The target is the minor capsid protein from Bacilli.

Target sequence: MDLWERLSDSIDSIQGLPMPCSMGFLDGEDTLCVYSMPGSRTVEEYFDGTKEREMLYEVGFNTKDQEKANKTLWLISNHLDELSTLNSEDESFVFLGIEISETPFVSEQDVQGISTYLLGIKITIHQFKN

Starting nanobody, numbered sequentially along the chain: QVQLVESGGGLVQTGDSLRLSCAASGRTDSLYAMGWFRQAPGKERELVAAIMWDNDEIYYADFAKGRFTISRDNAKNMLYLRMSSLKPEDTAVYYCAAYTRPGTLRRLEENAYWGQGTQVTVSS

Predicted structure:
Amino acid sequence: MDLWERLSDSIDSIQGLPMPCSMGFLDGEDTLCVYSMPGSRTVEEYFDGTKEREMLYEVGFNTKDQEKANKTLWLISNHLDELSTLNSEDESFVFLGIEISETPFVSEQDVQGISTYLLGIKITIHQFKN
Amino acid sequence: QVQLVESGGGLVQTGDSLRLSCAASGRTDSLYAMGWFRQAPGKERELVAAIMWDNDEIYYADFAKGRFTISRDNAKNMLYLRMSSLKPEDTAVYYCAAYTRPGTLRRLEENAYWGQGTQVTVSS
């Protein structure tokens, strides 16, 4: 299922991002990425094996520049909140909707002044049986 | 606290297929994700593919799309990488990686448990 990749591509298409938003895990500094979170669930299952699922994601931004991180995550939040389509390229899912489950916030800061900024996302899909 | 052992590497010819295996042991009940990395001589280690341990989500690097398939067997704590249409540029040491939590302030490579690697050599 290519939902994570399609989400990453949608974020990366935003004009004015200070750096690309990659698929993957946060690195030590100057990292902007989107990754899957634990806790996805099946809301409903149909006779043909299609599942309605709620998929959880997080966008993370590690940086020393707090103003940039805040602006970047709100830019991403506003883009995703207005997203009406997100098309699978391998026909593995149909997009039903997206919600911002956690608005931008500071999660932690290290002794070097690198802060972790987070944005929570929930995507509802119909996932097809392989 | 997670131990990883790769197997299945070897010498193959261009166009061949190969399946890598990774056995996970130890505290495997809290796995977040597992993946495959590779490192060619003189190059940095690069992510090949990753799979989420609690759902069906998979990542493939661009060079792996359409040629490689990552899969798992949670009952056996096994991770697999089926590589097809192998090319000389796929020659590398392939590493299994396991993650117990999502992103952190630490480097990506420092957030994983690693196997010792298995050599894949693709001849012309």
């Amino acid at each position: 299922m290519d939902l994570w990749e399609r989400l990453s591509d949608s974020i990366d298409s935003i004009q004015g991002l200070p750096m690309p938003c990659s698929m993957g895990f946060l690195d030590g500094e100057d990292t902007l990425c989107v990754y899957s979170m634990p806790g996805s669930r099946t809301v409903e299952e149909y006779f043909d094996g299609t599942k309605e699922r709620e998929m959880l994601y997080e966008v993370g931004f590690n940086t020393k520049d707090q103003e940039k991180a805040n602006k970047t995550l709100w830019l991403i939040s506003n883009h995703l909140d207005e997203l009406s389509t997100l098309n699978s390229e391998d026909e593995s899912f149909v997009f039903l909707g997206i919600e911002i489950s956690e608005t931008p916030f500071v999660s932690e800061q290290d002794v070097q002044g690198i802060s972790t900024y987070l944005l929570g996302i929930k995507i509802t899909i119909h996932q097809f049986k392989n | 606290q997670v131990q990883l052992v790769e197997s299945g590497g070897g010498l193959v010819q261009t166009g061949d297929s190969l399946r890598l295996s990774c056995a996970a042991s130890g505290r495997t009940d809290s796995l977040y994700a597992m993946g495959w990395f590779r490192q060619a001589p003189g190059k940095e280690r690069e992510l090949v593919a990753a799979i989420m341990w609690d759902n069906d989500e998979i990542y493939y690097a661009d060079f792996a799309k359409g040629r490689f398939t990552i899969s798992r067997d949670n009952a056996k704590n096994m991770l697999y990488l089926r590589m097809s249409s192998l090319k000389p540029e796929d020659t590398a040491v392939y590493y299994c990686a396991a993650y117990t939590r999502p992103g952190t302030l630490r480097r990506l490579e420092e957030n994983a448990y690693w196997g010792q690697g298995t050599q894949v050599t693709v001849s012309s």

All structures and binding effects described here were computed, not measured.

## Mutant 1: Tyr32 and Arg107

With alanine in place of Tyr32 and tyrosine in place of Arg107, the nanobody underperformed the starting design in silico. Tyr32, in CDR1, had rested against the target's Phe25, Ser36 and Pro38 and hydrogen-bonded to the Ser36 backbone, whereas Arg107, in CDR3, only grazed target Asp27. The mutant gave no reliable pose, but losing Tyr32 seemed the likelier cause.

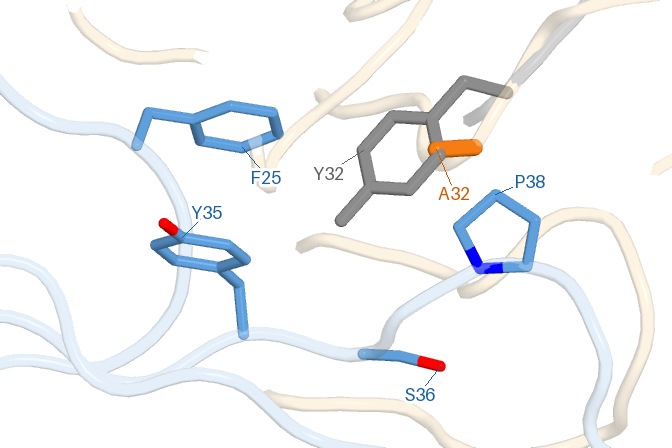
Alanine in place of Tyr32 near target Phe25, Ser36 and Pro38, with the old side chain gray, the new one orange and target residues blue. The close-ups each come from a single predicted structure, whose polar contacts are dashed; a bond that most other predictions lack is treated as absent in the text.

## Mutant 2: Tyr99

Isoleucine in place of Tyr99 in CDR3 far outperformed the starting design in silico, making this mutant the parent, the best design so far. The tyrosine had leaned on target Phe25, while isoleucine made no lasting contact. The nanobody shifted: its framework Leu47 reached Phe25, and its Asp54 and Glu57 gained hydrogen bonds to the backbones of target Ser40 and Trp4, respectively. Despite the loss of a salt bridge to target Glu5, removing the bulky ring may have allowed a better overall fit.

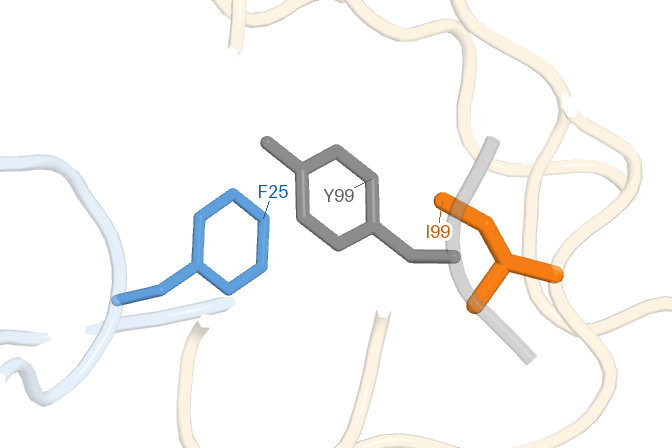
Isoleucine in place of Tyr99, with target Phe25.

## Mutant 3: Leu105 and Arg107

Arginine in place of Leu105, together with lysine in place of Arg107, roughly matched the parent in silico and was not kept. Arg105 preserved a backbone hydrogen bond with target Leu26 but lost leucine's packing against Phe25 and Asp27. Lys107 formed a salt bridge with target Glu108, so gain and loss may have cancelled.

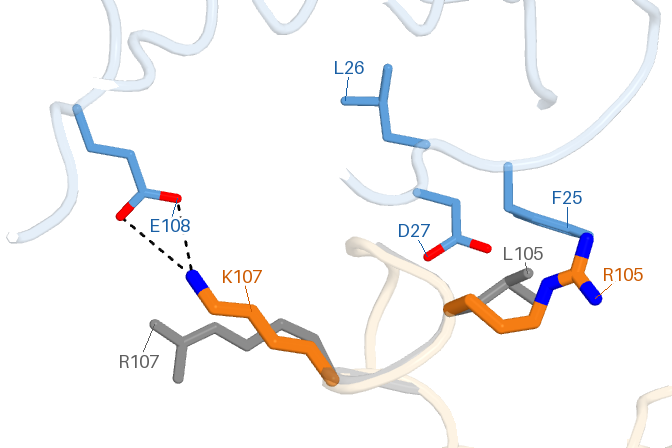
Arginine in place of Leu105 and lysine in place of Arg107, with target Phe25, Leu26, Asp27 and Glu108.

## Mutant 4: Tyr32 and Pro102

The mutant carrying arginine in place of Tyr32 and lysine in place of Pro102 greatly underperformed in silico. No dependable pose emerged. In the parent, Tyr32 lay against target Phe25 and Pro38, and Pro102 of CDR3 against target Met37 and Pro38. Flexible, charged side chains probably suited this nonpolar surface poorly.

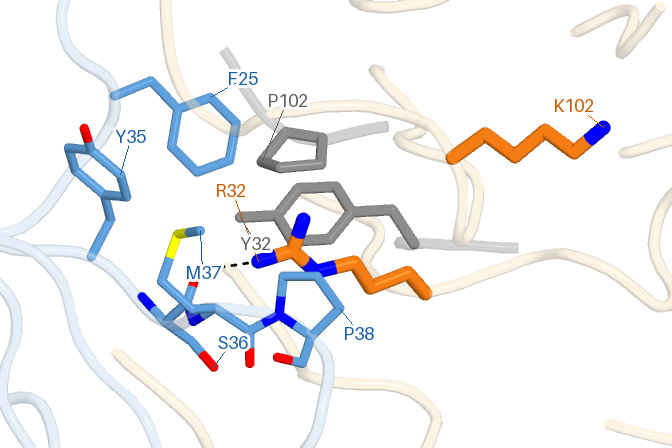
Arginine in place of Tyr32 and lysine in place of Pro102, with target Phe25, Met37 and Pro38.

## Mutant 5: Asp54 and Ile58

Two CDR2 substitutions, glycine in place of Asp54 and threonine in place of Ile58, together underperformed the parent in silico. Glycine lost the aspartate's hydrogen bonds to the backbone of target Gly39 and Ser40. Residue 58 hardly reached the target in either form, which pointed to those missing bonds as a plausible cause.

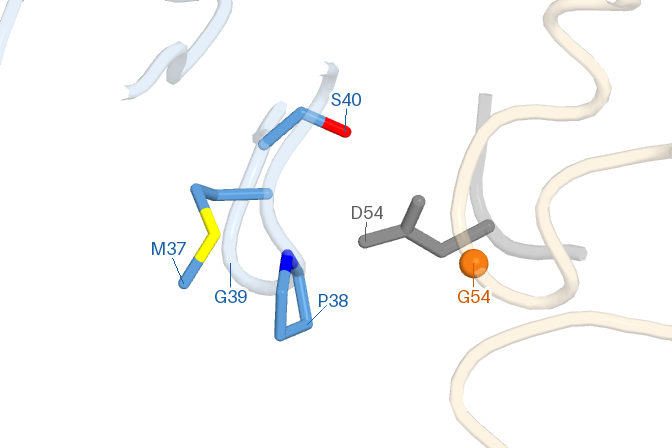
Glycine in place of Asp54, with target Gly39 and Ser40.

## Mutant 6: Glu57

Isoleucine in place of Glu57 in CDR2 underperformed by a wide margin in silico. Glutamate had hydrogen-bonded to the target's Ser36, Tyr57 and Trp4 backbone. Isoleucine still touched target Trp4 and Met55, but a hydrocarbon side chain cannot form hydrogen bonds, and packing alone was apparently insufficient.

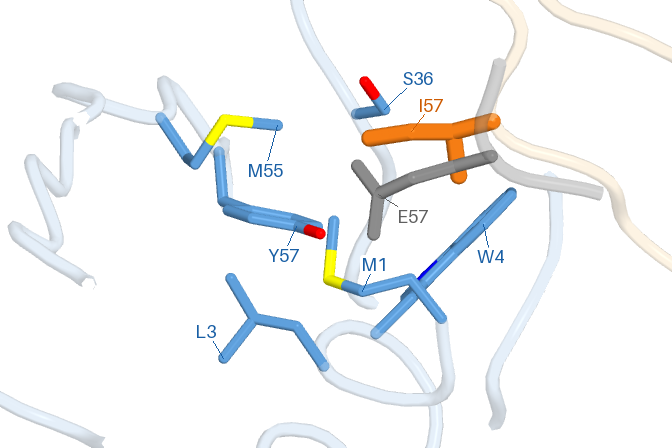
Isoleucine in place of Glu57, with target Trp4, Ser36, Met55 and Tyr57.

## Mutant 7: Tyr32 and Leu105

Given histidine in place of Tyr32 and lysine in place of Leu105, the nanobody heavily underperformed its parent in silico. His32 held on to target Phe25 but lost Pro38 and the bond to Ser36. The pose changed, and Lys105 moved to the target strand spanning Glu108 to Asp110. Either substitution could have been responsible.

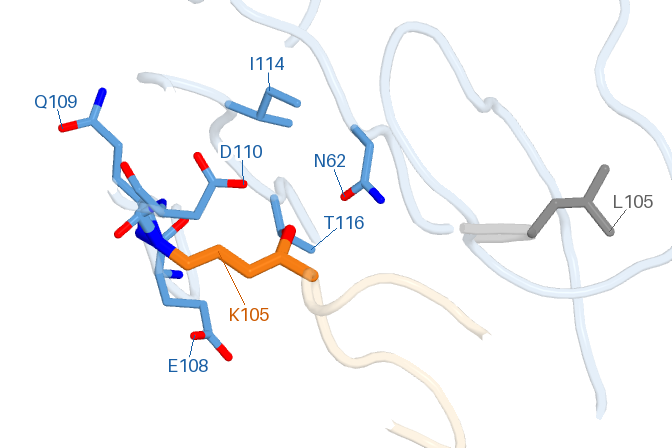
Lysine in place of Leu105, with the old binder overlaid on the new pose near target Glu108, Gln109 and Asp110.

## Mutant 8: Asp54 and Tyr59

Tyrosine in place of Asp54 plus threonine in place of Tyr59 sharply underperformed in silico. Tyr54 engaged target Ser36 through Pro38 instead of Gly39 and Ser40, while the smaller Thr59 no longer reached target Gly24 and Phe25. As the nanobody repositioned, its Asn55 lost a hydrogen bond to Ser36. The new contacts seemingly could not replace the original CDR2 arrangement.

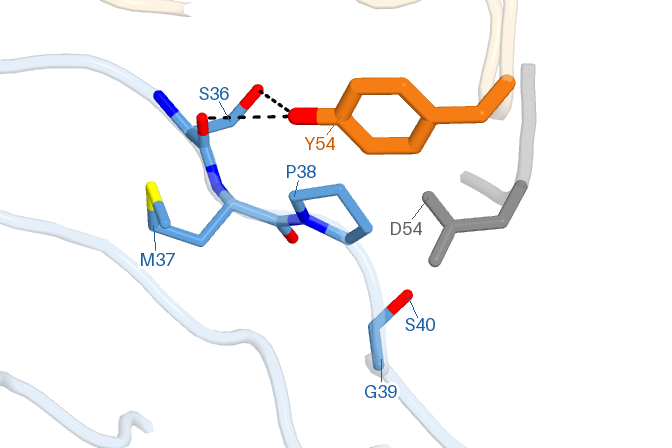
Tyrosine in place of Asp54, with target Ser36 through Ser40.

## Mutant 9: Leu105 and Leu108

A mutant with tyrosine in place of Leu105 and methionine in place of Leu108 outperformed the parent in silico, and both substitutions were carried forward. Whereas Leu105 had sat by target Phe25 and Asp27, Tyr105 lay along target Glu108, Gln109 and Asp110, its backbone hydrogen-bonded to Thr116. Met108 maintained the contact with Phe25, which the binder's Met52 now also touched. The relocated CDR3 packing may have helped, though neither substitution was tested alone.

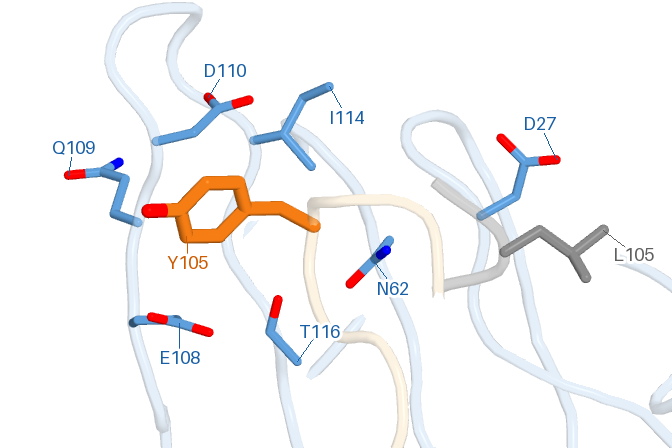
Tyrosine in place of Leu105, with the old binder overlaid on the new pose near target Glu108, Gln109, Asp110 and Thr116.

## Mutant 10: Tyr59 and Thr104

Combining alanine in place of Tyr59 with glutamate in place of Thr104 produced a mutant that greatly underperformed the new parent in silico. Ala59 fell short of target Gly24 and Phe25. Thr104 in CDR3 had hydrogen-bonded to target Asn62 and Glu108, but glutamate merely brushed the surface. Lost aromatic packing and a negative charge near an acidic residue could both have contributed.

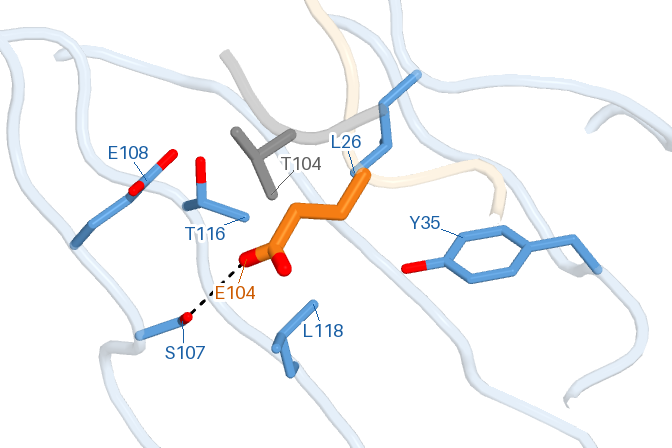
Glutamate in place of Thr104, with target Leu26, Tyr35, Glu108 and Leu118.

## Mutant 11: Glu57 and Tyr59

Histidine in place of Glu57, paired with leucine in place of Tyr59, underperformed severely in silico. His57 kept the hydrogen bond to target Tyr57 but not that to Ser36. Leu59, like threonine and alanine before it, touched target Trp4 and Met23 while missing Gly24 and Phe25, suggesting that spanning this patch took tyrosine's reach.

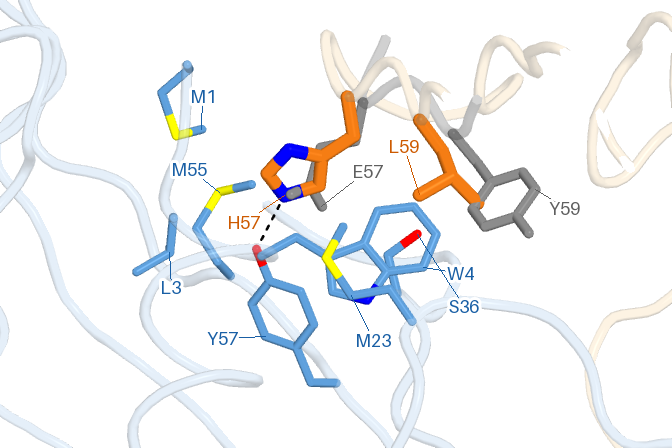
Histidine in place of Glu57 and leucine in place of Tyr59, with target Trp4, Met23, Ser36 and Tyr57.

## Mutant 12: Asp54 and Asn55

With alanine in place of Asp54 and aspartate in place of Asn55, the design far underperformed its parent in silico. It could not be placed reliably on the target. Asp54 had bonded to target Gly39 and Ser40, and Asn55 to target Ser36. Moving the carboxylate along by one residue conserved the charge but presumably not the geometry that hydrogen bonds require.

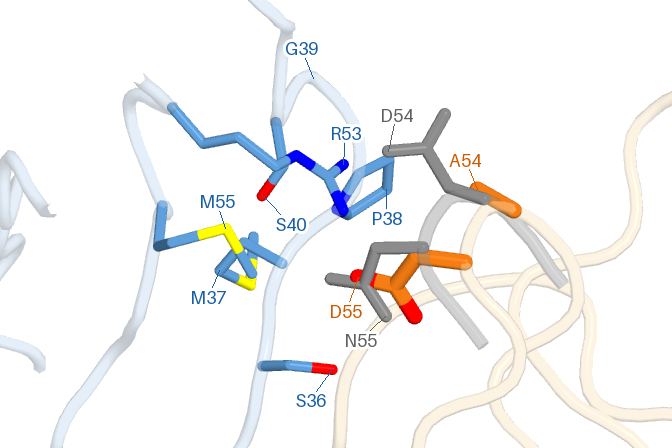
Alanine in place of Asp54 and aspartate in place of Asn55, with target Ser36, Gly39, Ser40 and Met55.

## Mutant 13: Tyr105 and Met108

Glutamine in place of Tyr105 and tyrosine in place of Met108 jointly underperformed by a large margin in silico. Gln105 hydrogen-bonded to target Asp110, Ile114 and Thr116 but gave up packing against Glu108 and Gln109, and the binder's Thr104 also let go of Glu108. Tyr108 still met target Phe25. Added polar bonds may not have repaid the lost packing.

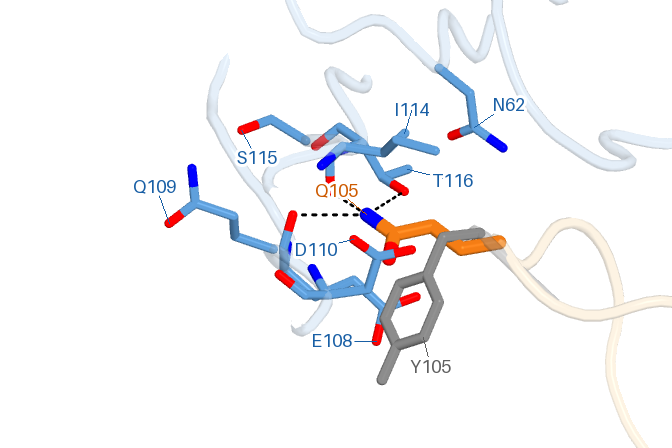
Glutamine in place of Tyr105, with target Glu108, Asp110, Ile114 and Thr116.

## Mutant 14: Tyr105

On its own, asparagine in place of Tyr105 underperformed the parent in silico. It retained contact with target Asp110 and Thr116 and bonded to the Ile114 backbone, yet left Glu108 and Gln109 uncovered. This single substitution supported the inference that covering the strand mattered more than adding a hydrogen bond.

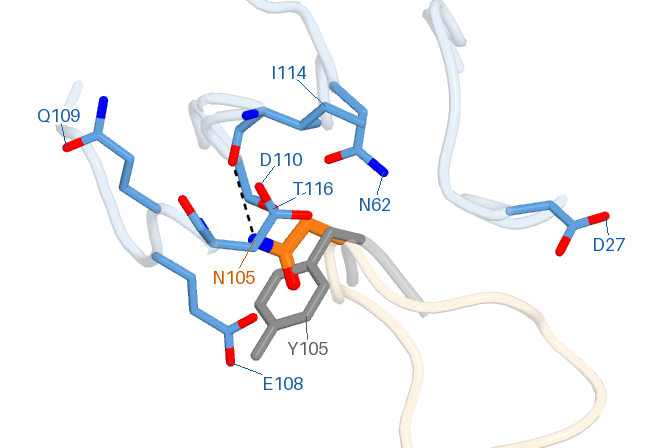
Asparagine in place of Tyr105, with target Glu108, Gln109, Asp110 and Ile114.

## Mutant 15: Ile58

Phenylalanine in place of Ile58 strongly underperformed in silico. Both side chains only skimmed the target around Trp4 and Met23, so direct contacts did not explain the result. The binder's Asp54 and Thr104 lost hydrogen bonds, hinting at an indirect effect of the larger ring.

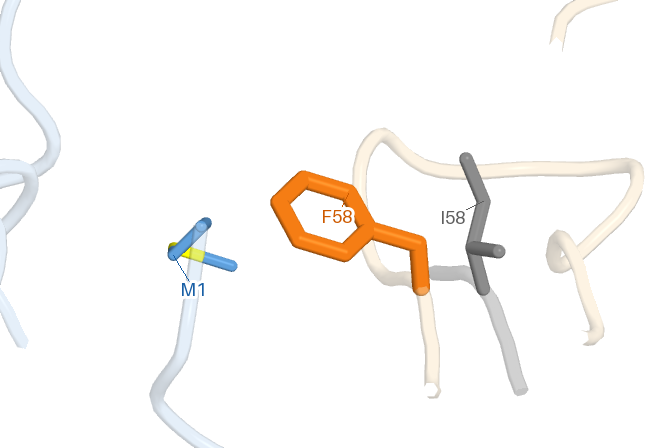
Phenylalanine in place of Ile58, with target Met1.

## Mutant 16: Tyr32

The nanobody bearing lysine in place of Tyr32 greatly underperformed the parent in silico. Lysine lost target Phe25 and the Ser36 backbone bond, and scarcely reached Pro38. The pose shifted, drawing the binder's Tyr59 off target Gly24 and Phe25. Consistent with the alanine, arginine and histidine mutants, Tyr32 appeared to help seat the whole nanobody.

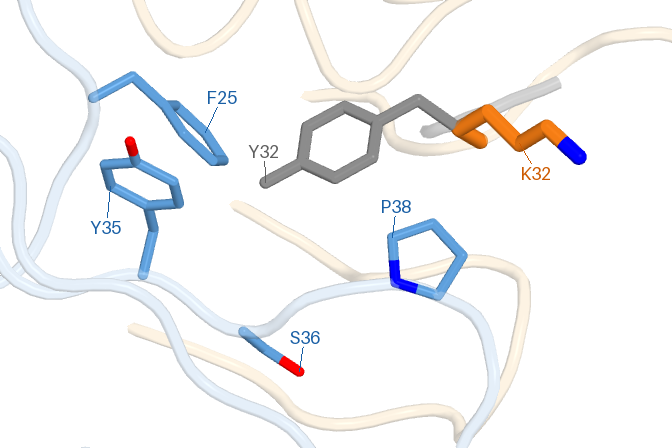
Lysine in place of Tyr32, with target Phe25, Ser36 and Pro38.

## Mutant 17: Thr104 and Tyr105

Lysine in place of Thr104, along with leucine in place of Tyr105, outperformed the parent in silico, and both were kept. Lys104 preserved the backbone bond to target Asn62 and traded Glu108 for a salt bridge with Glu58 and packing against Thr116 and Leu118. Lysine suits such a site because it combines a nonpolar stem with a charged tip. Leu105 still covered target Glu108 through Asp110 and added Ile114, so the gain could have come from either substitution.

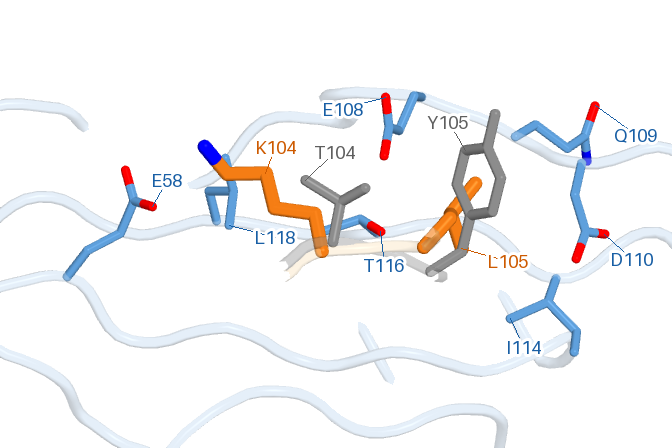
Lysine in place of Thr104 and leucine in place of Tyr105, with target Glu58, Glu108, Ile114 and Leu118.

## Mutant 18: Asp54

Proline in place of Asp54 far underperformed this parent in silico. No trustworthy pose was found. Proline removed the carboxylate that had bonded to target Gly39 and Ser40, and its rigid ring may also have distorted CDR2.

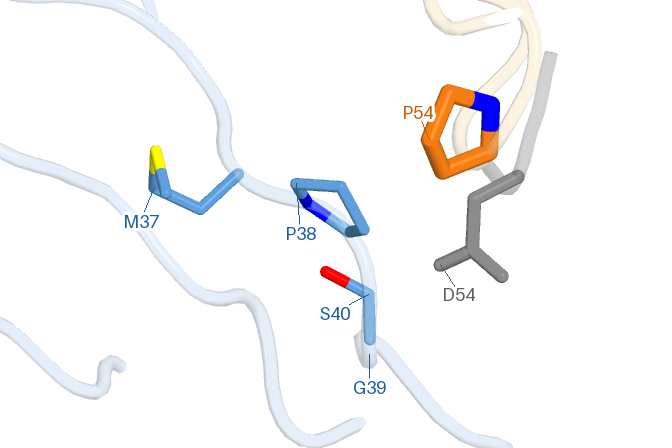
Proline in place of Asp54, with target Pro38, Gly39 and Ser40.

## What the predictions favored

Mutant 17 was the best design and far outperformed the starting nanobody in silico. It carried isoleucine in place of Tyr99, lysine in place of Thr104 and methionine in place of Leu108, with position 105 back at its original leucine.

Final sequence: QVQLVESGGGLVQTGDSLRLSCAASGRTDSLYAMGWFRQAPGKERELVAAIMWDNDEIYYADFAKGRFTISRDNAKNMLYLRMSSLKPEDTAVYYCAAITRPGKLRRMEENAYWGQGTQVTVSS

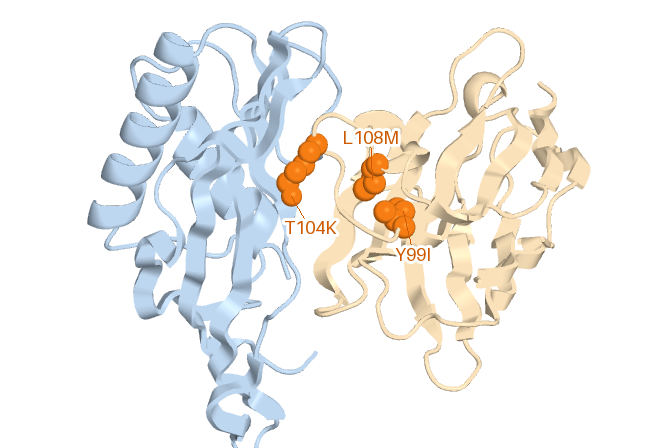
The final complex, with the target pale blue, the binder pale orange and side chains that differ from the start as orange spheres.

The predictions favored a binder that surrounded target Phe25 with aromatic and nonpolar side chains: Tyr32, Leu47, Met52, Tyr59 and Met108. Alongside these, they favored Asp54, Asn55 and Glu57 in CDR2, which together hydrogen-bonded to target Ser36, Gly39, Ser40 and Tyr57. In CDR3, isoleucine was preferred to tyrosine at 99, the only gain traced to a single substitution. The best combination also had Lys104 reaching target Glu58 and Leu105 covering the strand from target Glu108 to Asp110, a role that tyrosine could fill too.

For predicted binding, the changes to avoid were replacing Tyr32, removing the carboxylate at 54 or 57, and placing phenylalanine at 58 or a small amide at 105. Shortening Tyr59, or introducing lysine at 102 or glutamate at 104, also looked unfavorable, although each was tried only alongside another substitution.